Tuning a nanobody against ribosomal protein bL21

A glutamate on one strand of the target, the large ribosomal subunit protein bL21 from Pseudomonadota, accepts hydrogen bonds directly from the backbone of a designed nanobody's CDR2 loop. Around it lies a site made mostly of strands, mixing charged and nonpolar side chains. Every structure here is modeled, and every verdict on binding is a prediction drawn from those models rather than a measurement.

Target sequence: MFAVIETGGKQYRVHQDGVYKVEKLAGNIGDKVSFDQVLMLGGAENVTTVGAPFIKDASVEVEIVEQMKDKKVIVFKKQRRQHYRRKKGHRQQVTLVKVTNIHNK

Starting nanobody: EVQLVESGGGVVQPGGSLRLSCAASGFTISDYVMYWYRQAAGIERELIASIYLRGNTEYADSVKGRFTISRDNSENTMYLQMNSLRAEDTGLYYCVKVKVPESLDEDPNSVWGQGTLVTVSS

Backbone model:
Amino acid sequence: MFAVIETGGKQYRVHQDGVYKVEKLAGNIGDKVSFDQVLMLGGAENVTTVGAPFIKDASVEVEIVEQMKDKKVIVFKKQRRQHYRRKKGHRQQVTLVKVTNIHNK
Amino acid sequence: EVQLVESGGGVVQPGGSLRLSCAASGFTISDYVMYWYRQAAGIERELIASIYLRGNTEYADSVKGRFTISRDNSENTMYLQMNSLRAEDTGLYYCVKVKVPESLDEDPNSVWGQGTLVTVSS
Repeated sequence: MFAVIETGGKQYRVHQDGVYKVEKLAGNIGDKVSFDQVLMLGGAENVTTVGAPFIKDASVEVEIVEQMKDKKVIVFKKQRRQHYRRKKGHRQQVTLVKVTNIHNK
Repeated sequence: EVQLVESGGGVVQPGGSLRLSCAASGFTISDYVMYWYRQAAGIERELIASIYLRGNTEYADSVKGRFTISRDNSENTMYLQMNSLRAEDTGLYYCVKVKVPESLDEDPNSVWGQGTLVTVSS
């Protein structure tokens, strides 16, 4: 079974025990967070449910496993090394979450 | 090519100990979230231990206090120390390199080893 959730303006296709980088969430490592913006549920016996825009009473529970600064790759031109030291990357704050439960009601 | 090879399984008496190893090749083990799963006959795979990028760990309630996950970055190897083994710990143990997708289009599949068998019997 999988779900498609929306958080931080991005969509994630998630499954049980999967780990995902999401936009920073408030909280400490070990905290449980519930996502209620579920766009799609699928994979159970080939049943797919699509929200309009969200599926009512569906949610995905996750656990915060890391709080980190992601070193987003700034697009460097594939020119030699003359530009790579000046392309200071924006360090995006991200949260690593583990999907602990997918509620389909 | 990414490969995981588990070893250290065997037959042990109840109350005994084993240490499983997961030798990684094709990637640096400390750069990834790693799991141990086990599977007993007729049962779905159970996630039993996790180690995250900072080295923090989690355990299933069924093994908490008895099992310890660790890694040795110089050997590029993950371990599972299993103490106070019980009959219900019998099963095939897998290590897993957890895929953390960067986009919806990325292949979401984690990489699994072939497993090492642990049998706890008197």

Numbering runs sequentially along each chain, not by an antibody scheme. At the start, the binder's CDR1 and nearby framework meet target Asp17 and Val19, CDR2 lies along target Val65 and Glu66, and CDR3 covers target Val19 to Lys21 and Gln11 to Arg13. Each step mutates the baseline, the best design so far, and is compared with it.

Q: What does P101I, in CDR3, do to the starting design?

A: It ranks better and becomes the baseline. Like the proline, binder Ile101 rests against target Tyr20, but it also makes backbone-to-backbone hydrogen bonds with target Val19 and Lys21. Proline has no amide hydrogen and restricts the chain, so replacing it probably lets the loop pair with this strand.

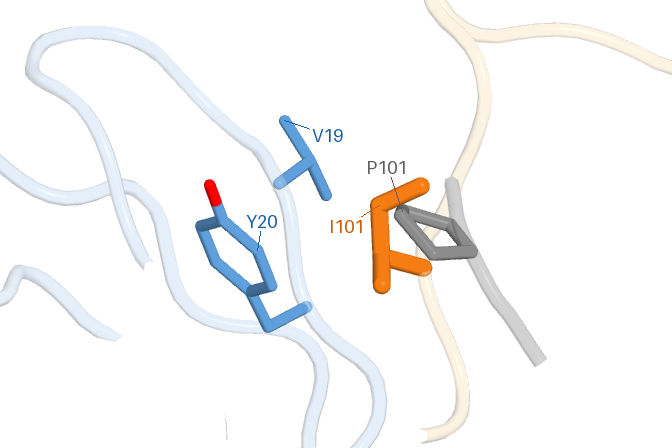
P101I beside target Val19 and Tyr20, with the old side chain gray, the new one orange and target residues blue. Only one of the repeated predictions is pictured each time, with dashes for its possible hydrogen bonds; a bond that most other predictions lack is treated as absent in the text.

Q: How does Y35H, in CDR1, fare?

A: It ranks far lower. Binder Tyr35 lies against target Asp17 and hydrogen-bonds to its backbone, whereas histidine only grazes Asp17 and Val19. The bond from binder Tyr37 to Asp17 also disappears. The shorter ring apparently cannot span the gap that tyrosine fills.

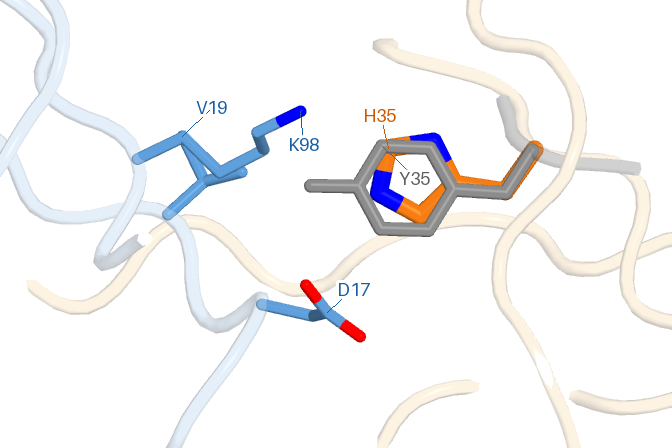
Y35H with target Asp17, Val19 and Lys98.

Q: What follows from L53F, in CDR2?

A: This mutation is predicted to weaken binding. Binder Leu53 touches target Met68 and Leu96 while its backbone bonds to Glu66. Phenylalanine keeps only the Leu96 contact, and binder Arg54 and Asn56 lose their hydrogen bonds to the target too. The bulkier ring may push the loop out of position.

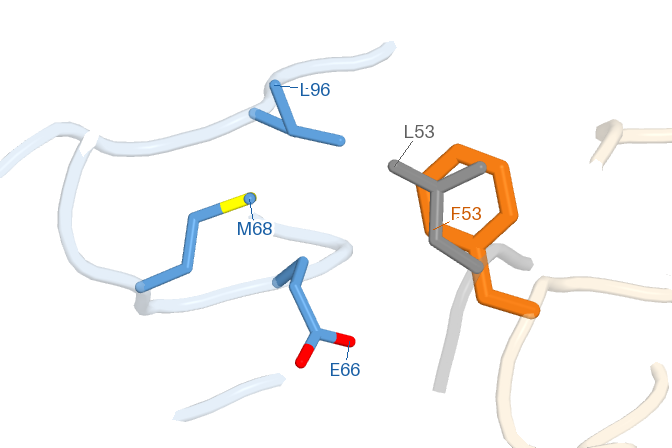
L53F with target Glu66, Met68 and Leu96.

Q: Where does S103M, in CDR3, rank?

A: Far lower than the baseline. Binder Ser103 merely brushes target Gln11 and Tyr12, and methionine finds no lasting partner. Next door, however, binder Leu104 loses its backbone pairing with target Gln11. The small serine may matter for the loop's shape.

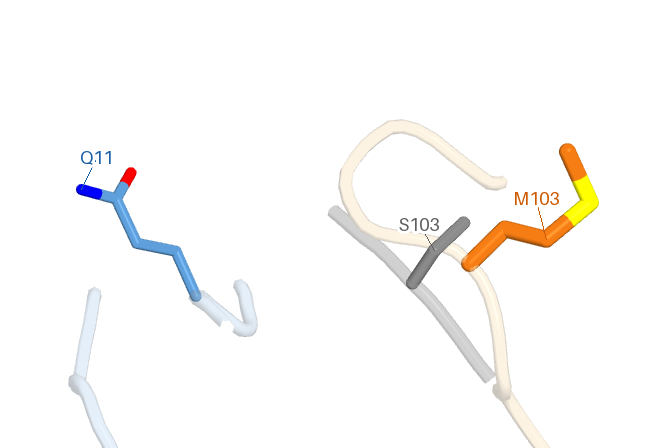
S103M with target Gln11.

Q: What happens with V98Y/V100Y, both in CDR3?

A: The pair ranks far worse. In the baseline, both valines contact target Val19, and binder Val100 also reaches target Lys21 and Leu96. The variant cannot be placed reliably on the target, so its contacts are unknown. Crowding by the larger rings is plausible, but neither mutation can be blamed alone.

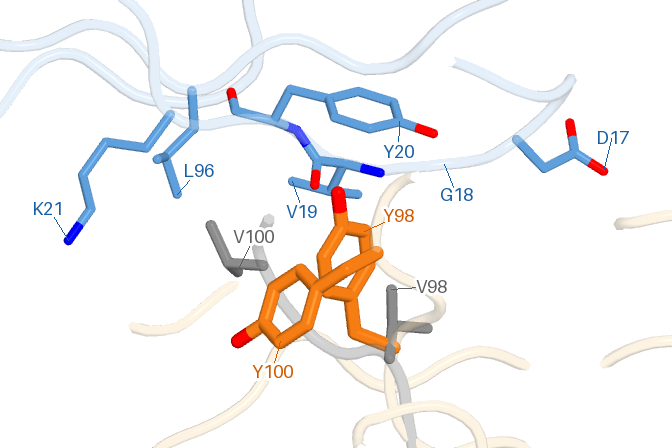
V98Y/V100Y laid onto the baseline's pose, with target Asp17 to Lys21 and Leu96.

Q: How does I101T, in CDR3, compare with the baseline?

A: It ranks lower, so isoleucine stays. Threonine preserves the backbone pairing with target Val19 and Lys21 and the contact with Tyr20, though binder Leu53 parts from target Leu96. The local contacts do not explain the result. Perhaps a larger, wholly nonpolar side chain suits the Tyr20 ring better.

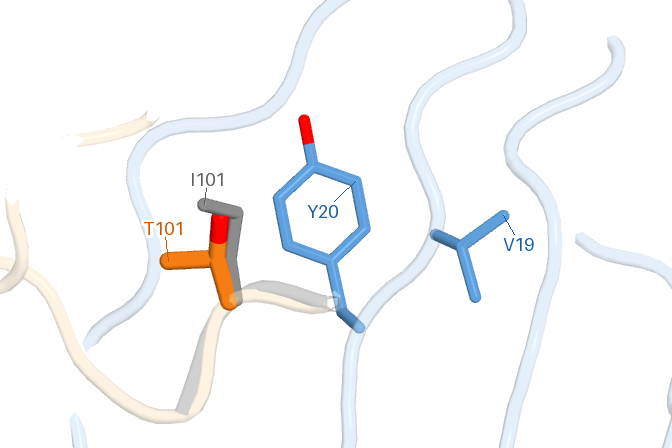
I101T with target Val19 and Tyr20.

Q: What is the effect of V100W, in CDR3?

A: Binding is predicted to weaken greatly. Binder Val100 sits among target Val19, Lys21 and Leu96, and with tryptophan there, no trustworthy arrangement of the complex emerges. Together with the tyrosine pair, this suggests too little room for a large aromatic ring.

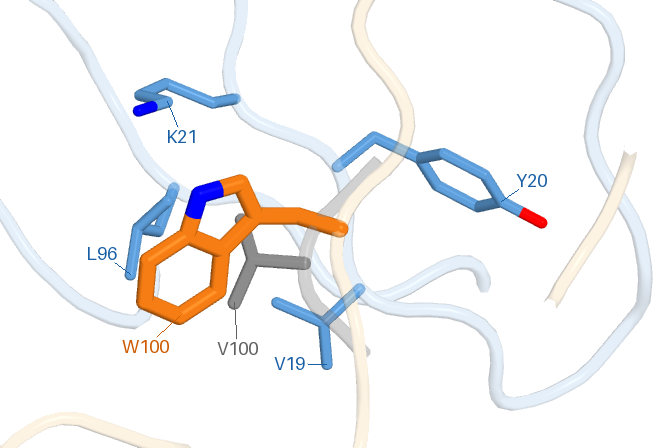
V100W with target Val19, Tyr20, Lys21 and Leu96.

Q: How does the design respond to Y52Q, in CDR2?

A: It ranks worse. Binder Tyr52 lies across target Val65 and Glu66, while glutamine contacts only Val65. Binder Leu53 also loses its hold on target Glu66 and Leu96, although binder Arg54 gains a contact with target Ile29. The broad ring probably helps seat the loop.

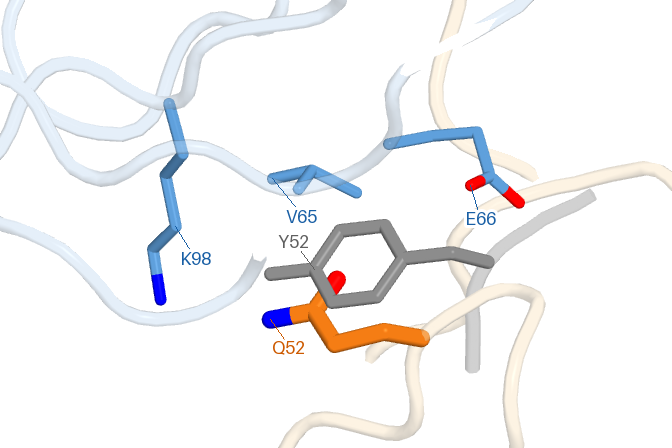
Y52Q with target Val65, Glu66 and Lys98.

Q: What comes of P108S, in CDR3?

A: The variant ranks lower. Neither proline nor serine touches the target consistently, yet in CDR2 the backbone bonds from binder Leu53 and Arg54 to target Glu66 vanish. Proline's stiffness may help set how the nanobody docks, but no direct contact accounts for this.

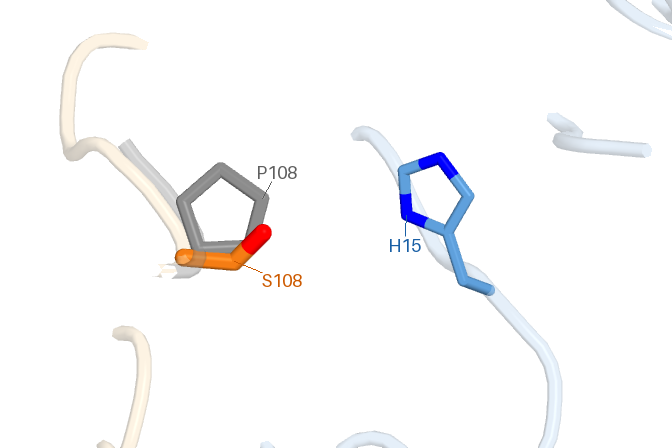
P108S with target His15.

Q: Where does N56T, in CDR2, leave the design?

A: It ranks higher and is carried forward with P101I. Binder Asn56 hydrogen-bonds to the backbone of target Val65. Threonine instead nestles against target Ile29 and Glu66, bonding to Glu66 through both its hydroxyl and its backbone, and the backbone of binder Gly55 joins in. The gain likely comes from surrounding the carboxylate with donors while offering Ile29 some nonpolar surface.

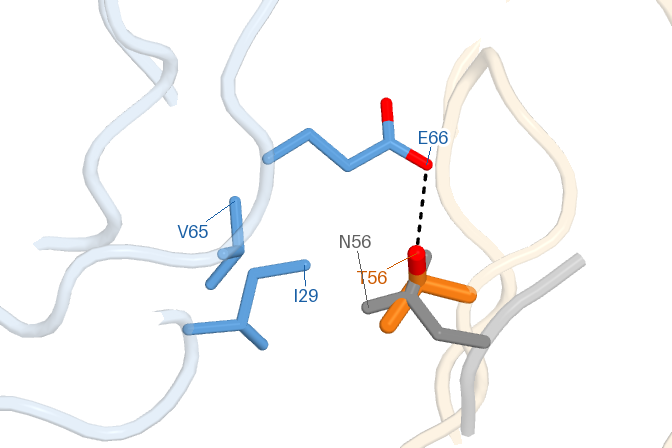
N56T with target Ile29, Val65 and Glu66.

Q: What does E58N, in CDR2, do?

A: It ranks about the same and is not kept. Binder Glu58 forms a salt bridge with target Lys98 but sits near the like charge of target Glu63. Asparagine gives up the bridge and hydrogen-bonds to Glu63, so the lost attraction and the relieved repulsion may roughly cancel.

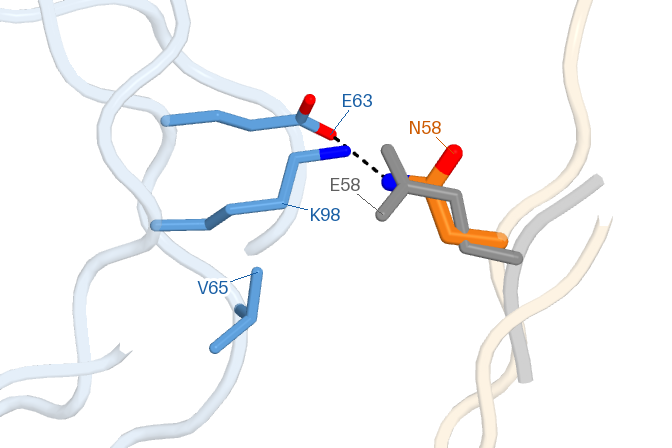
E58N with target Glu63, Val65 and Lys98.

Q: How does the CDR2 combination L53N/E58N fare?

A: It ranks far worse. Binder Asn58 bonds to target Glu63 and Lys98, but binder Asn53 loses leucine's contacts with target Met68 and Leu96 and hardly reaches Glu66. Binder Gly55 and Thr56 lose their bonds to Glu66 as well. Since E58N alone changes little, L53N is the likelier cause, putting a polar amide beside a nonpolar patch.

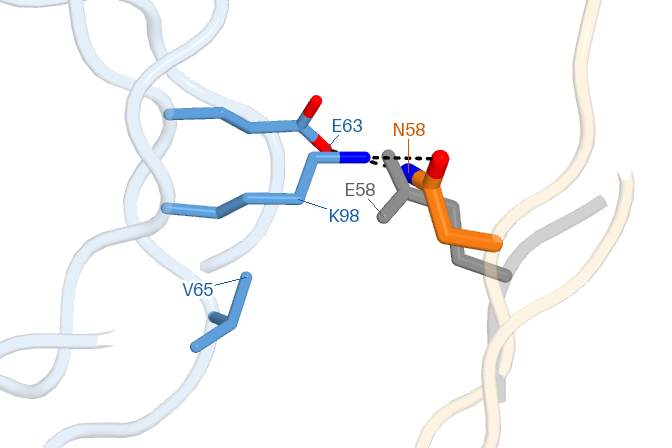
The E58N mutation of this pair, with target Glu63, Val65 and Lys98.

Q: What about L53T, in CDR2?

A: A large weakening of binding is predicted. Threonine keeps the backbone bond to target Glu66 and adds a side-chain bond, but it no longer contacts target Met68 or Leu96. The backbones of binder Arg54, Gly55 and Thr56 all release Glu66. Leucine's fit seems to position the whole turn, which an added hydrogen bond does not make up for.

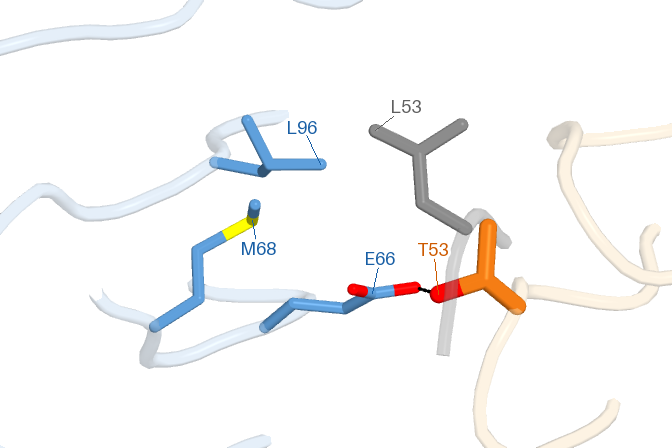
L53T with target Glu66, Met68 and Leu96.

Q: How does E106D, in CDR3, rank?

A: About level with the baseline, which stays as it is. Neither acid has a steady partner on the target, and shortening the side chain preserves its charge, so the interface presumably feels little difference.

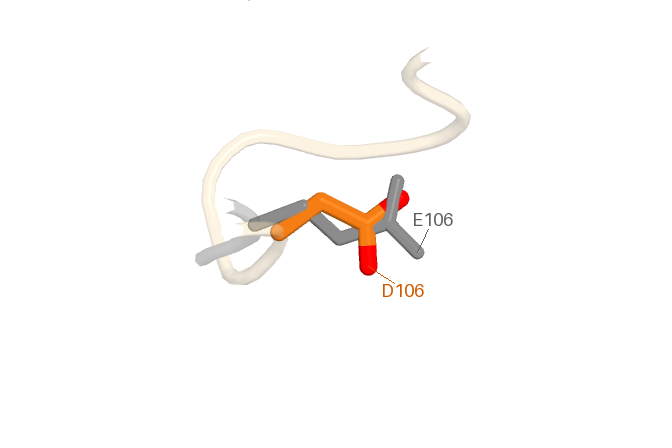
E106D, with no target residue near enough to draw.

Q: What results from L104I/S110N, both in CDR3?

A: The pair is predicted to strengthen binding and becomes the baseline. Binder Ile104 keeps leucine's backbone pairing and contact with target Gln11 but leans on Tyr12 instead of Arg13. Target Arg13 now forms a salt bridge with binder Asp107. Meanwhile, binder Val98 leaves target Val19, and binder Glu102 loses a backbone bond to target Lys10. Position 110 has no stable contact before or after, but neither mutation is tried alone, so the credit belongs to the pair.

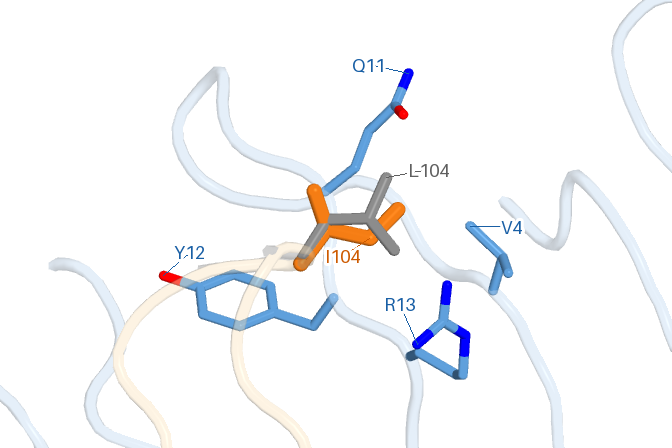
L104I with target Val4, Gln11, Tyr12 and Arg13.

Q: What does E102F/I104T, in CDR3, do?

A: It ranks far lower. Binder Phe102 still touches target Lys21 and removes a like charge near target Asp70, but it forfeits glutamate's salt bridge with Lys21. Binder Thr104 stays against target Gln11 and Tyr12 yet loses the backbone pairing with Gln11. Either loss could matter, and this step cannot separate them.

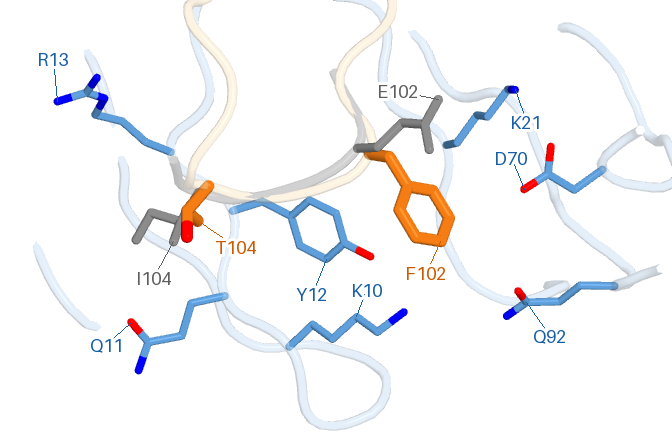
E102F/I104T with target residues including Gln11, Tyr12, Lys21 and Asp70.

The best design overall is P101I/N56T/L104I/S110N. It ranks far better than the start, and its interface is predicted with confidence.

Final nanobody: EVQLVESGGGVVQPGGSLRLSCAASGFTISDYVMYWYRQAAGIERELIASIYLRGTTEYADSVKGRFTISRDNSENTMYLQMNSLRAEDTGLYYCVKVKVIESIDEDPNNVWGQGTLVTVSS

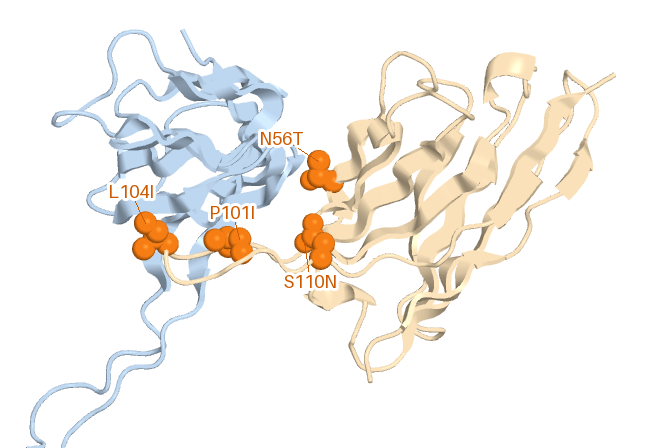
The final complex, with the target pale blue, the binder pale orange and side chains that differ from the start as orange spheres.

The predictions favor a binder that wraps target Glu66 in hydrogen bonds from its CDR2 backbone, supported by tyrosine at binder position 52, leucine at 53 against target Leu96, and threonine at 56. At target Asp17, they favor the reach of binder Tyr35, with Tyr37 alongside. In CDR3, they favor backbone pairing with the target's strands and aliphatic side chains: a compact Val100, Ile101 against target Tyr20, and Ile104 against target Gln11 and Tyr12. The best design also sets binder Glu102 and Asp107 opposite target Lys21 and Arg13.

Binder positions 58 and 106 tolerate the modest changes tried. The predictions argue against large aromatics at 100, an aromatic or polar replacement at 53, proline or threonine at 101, and combining E102F with I104T. They also favor keeping binder Ser103 and Pro108, which may shape the interface while scarcely touching the target.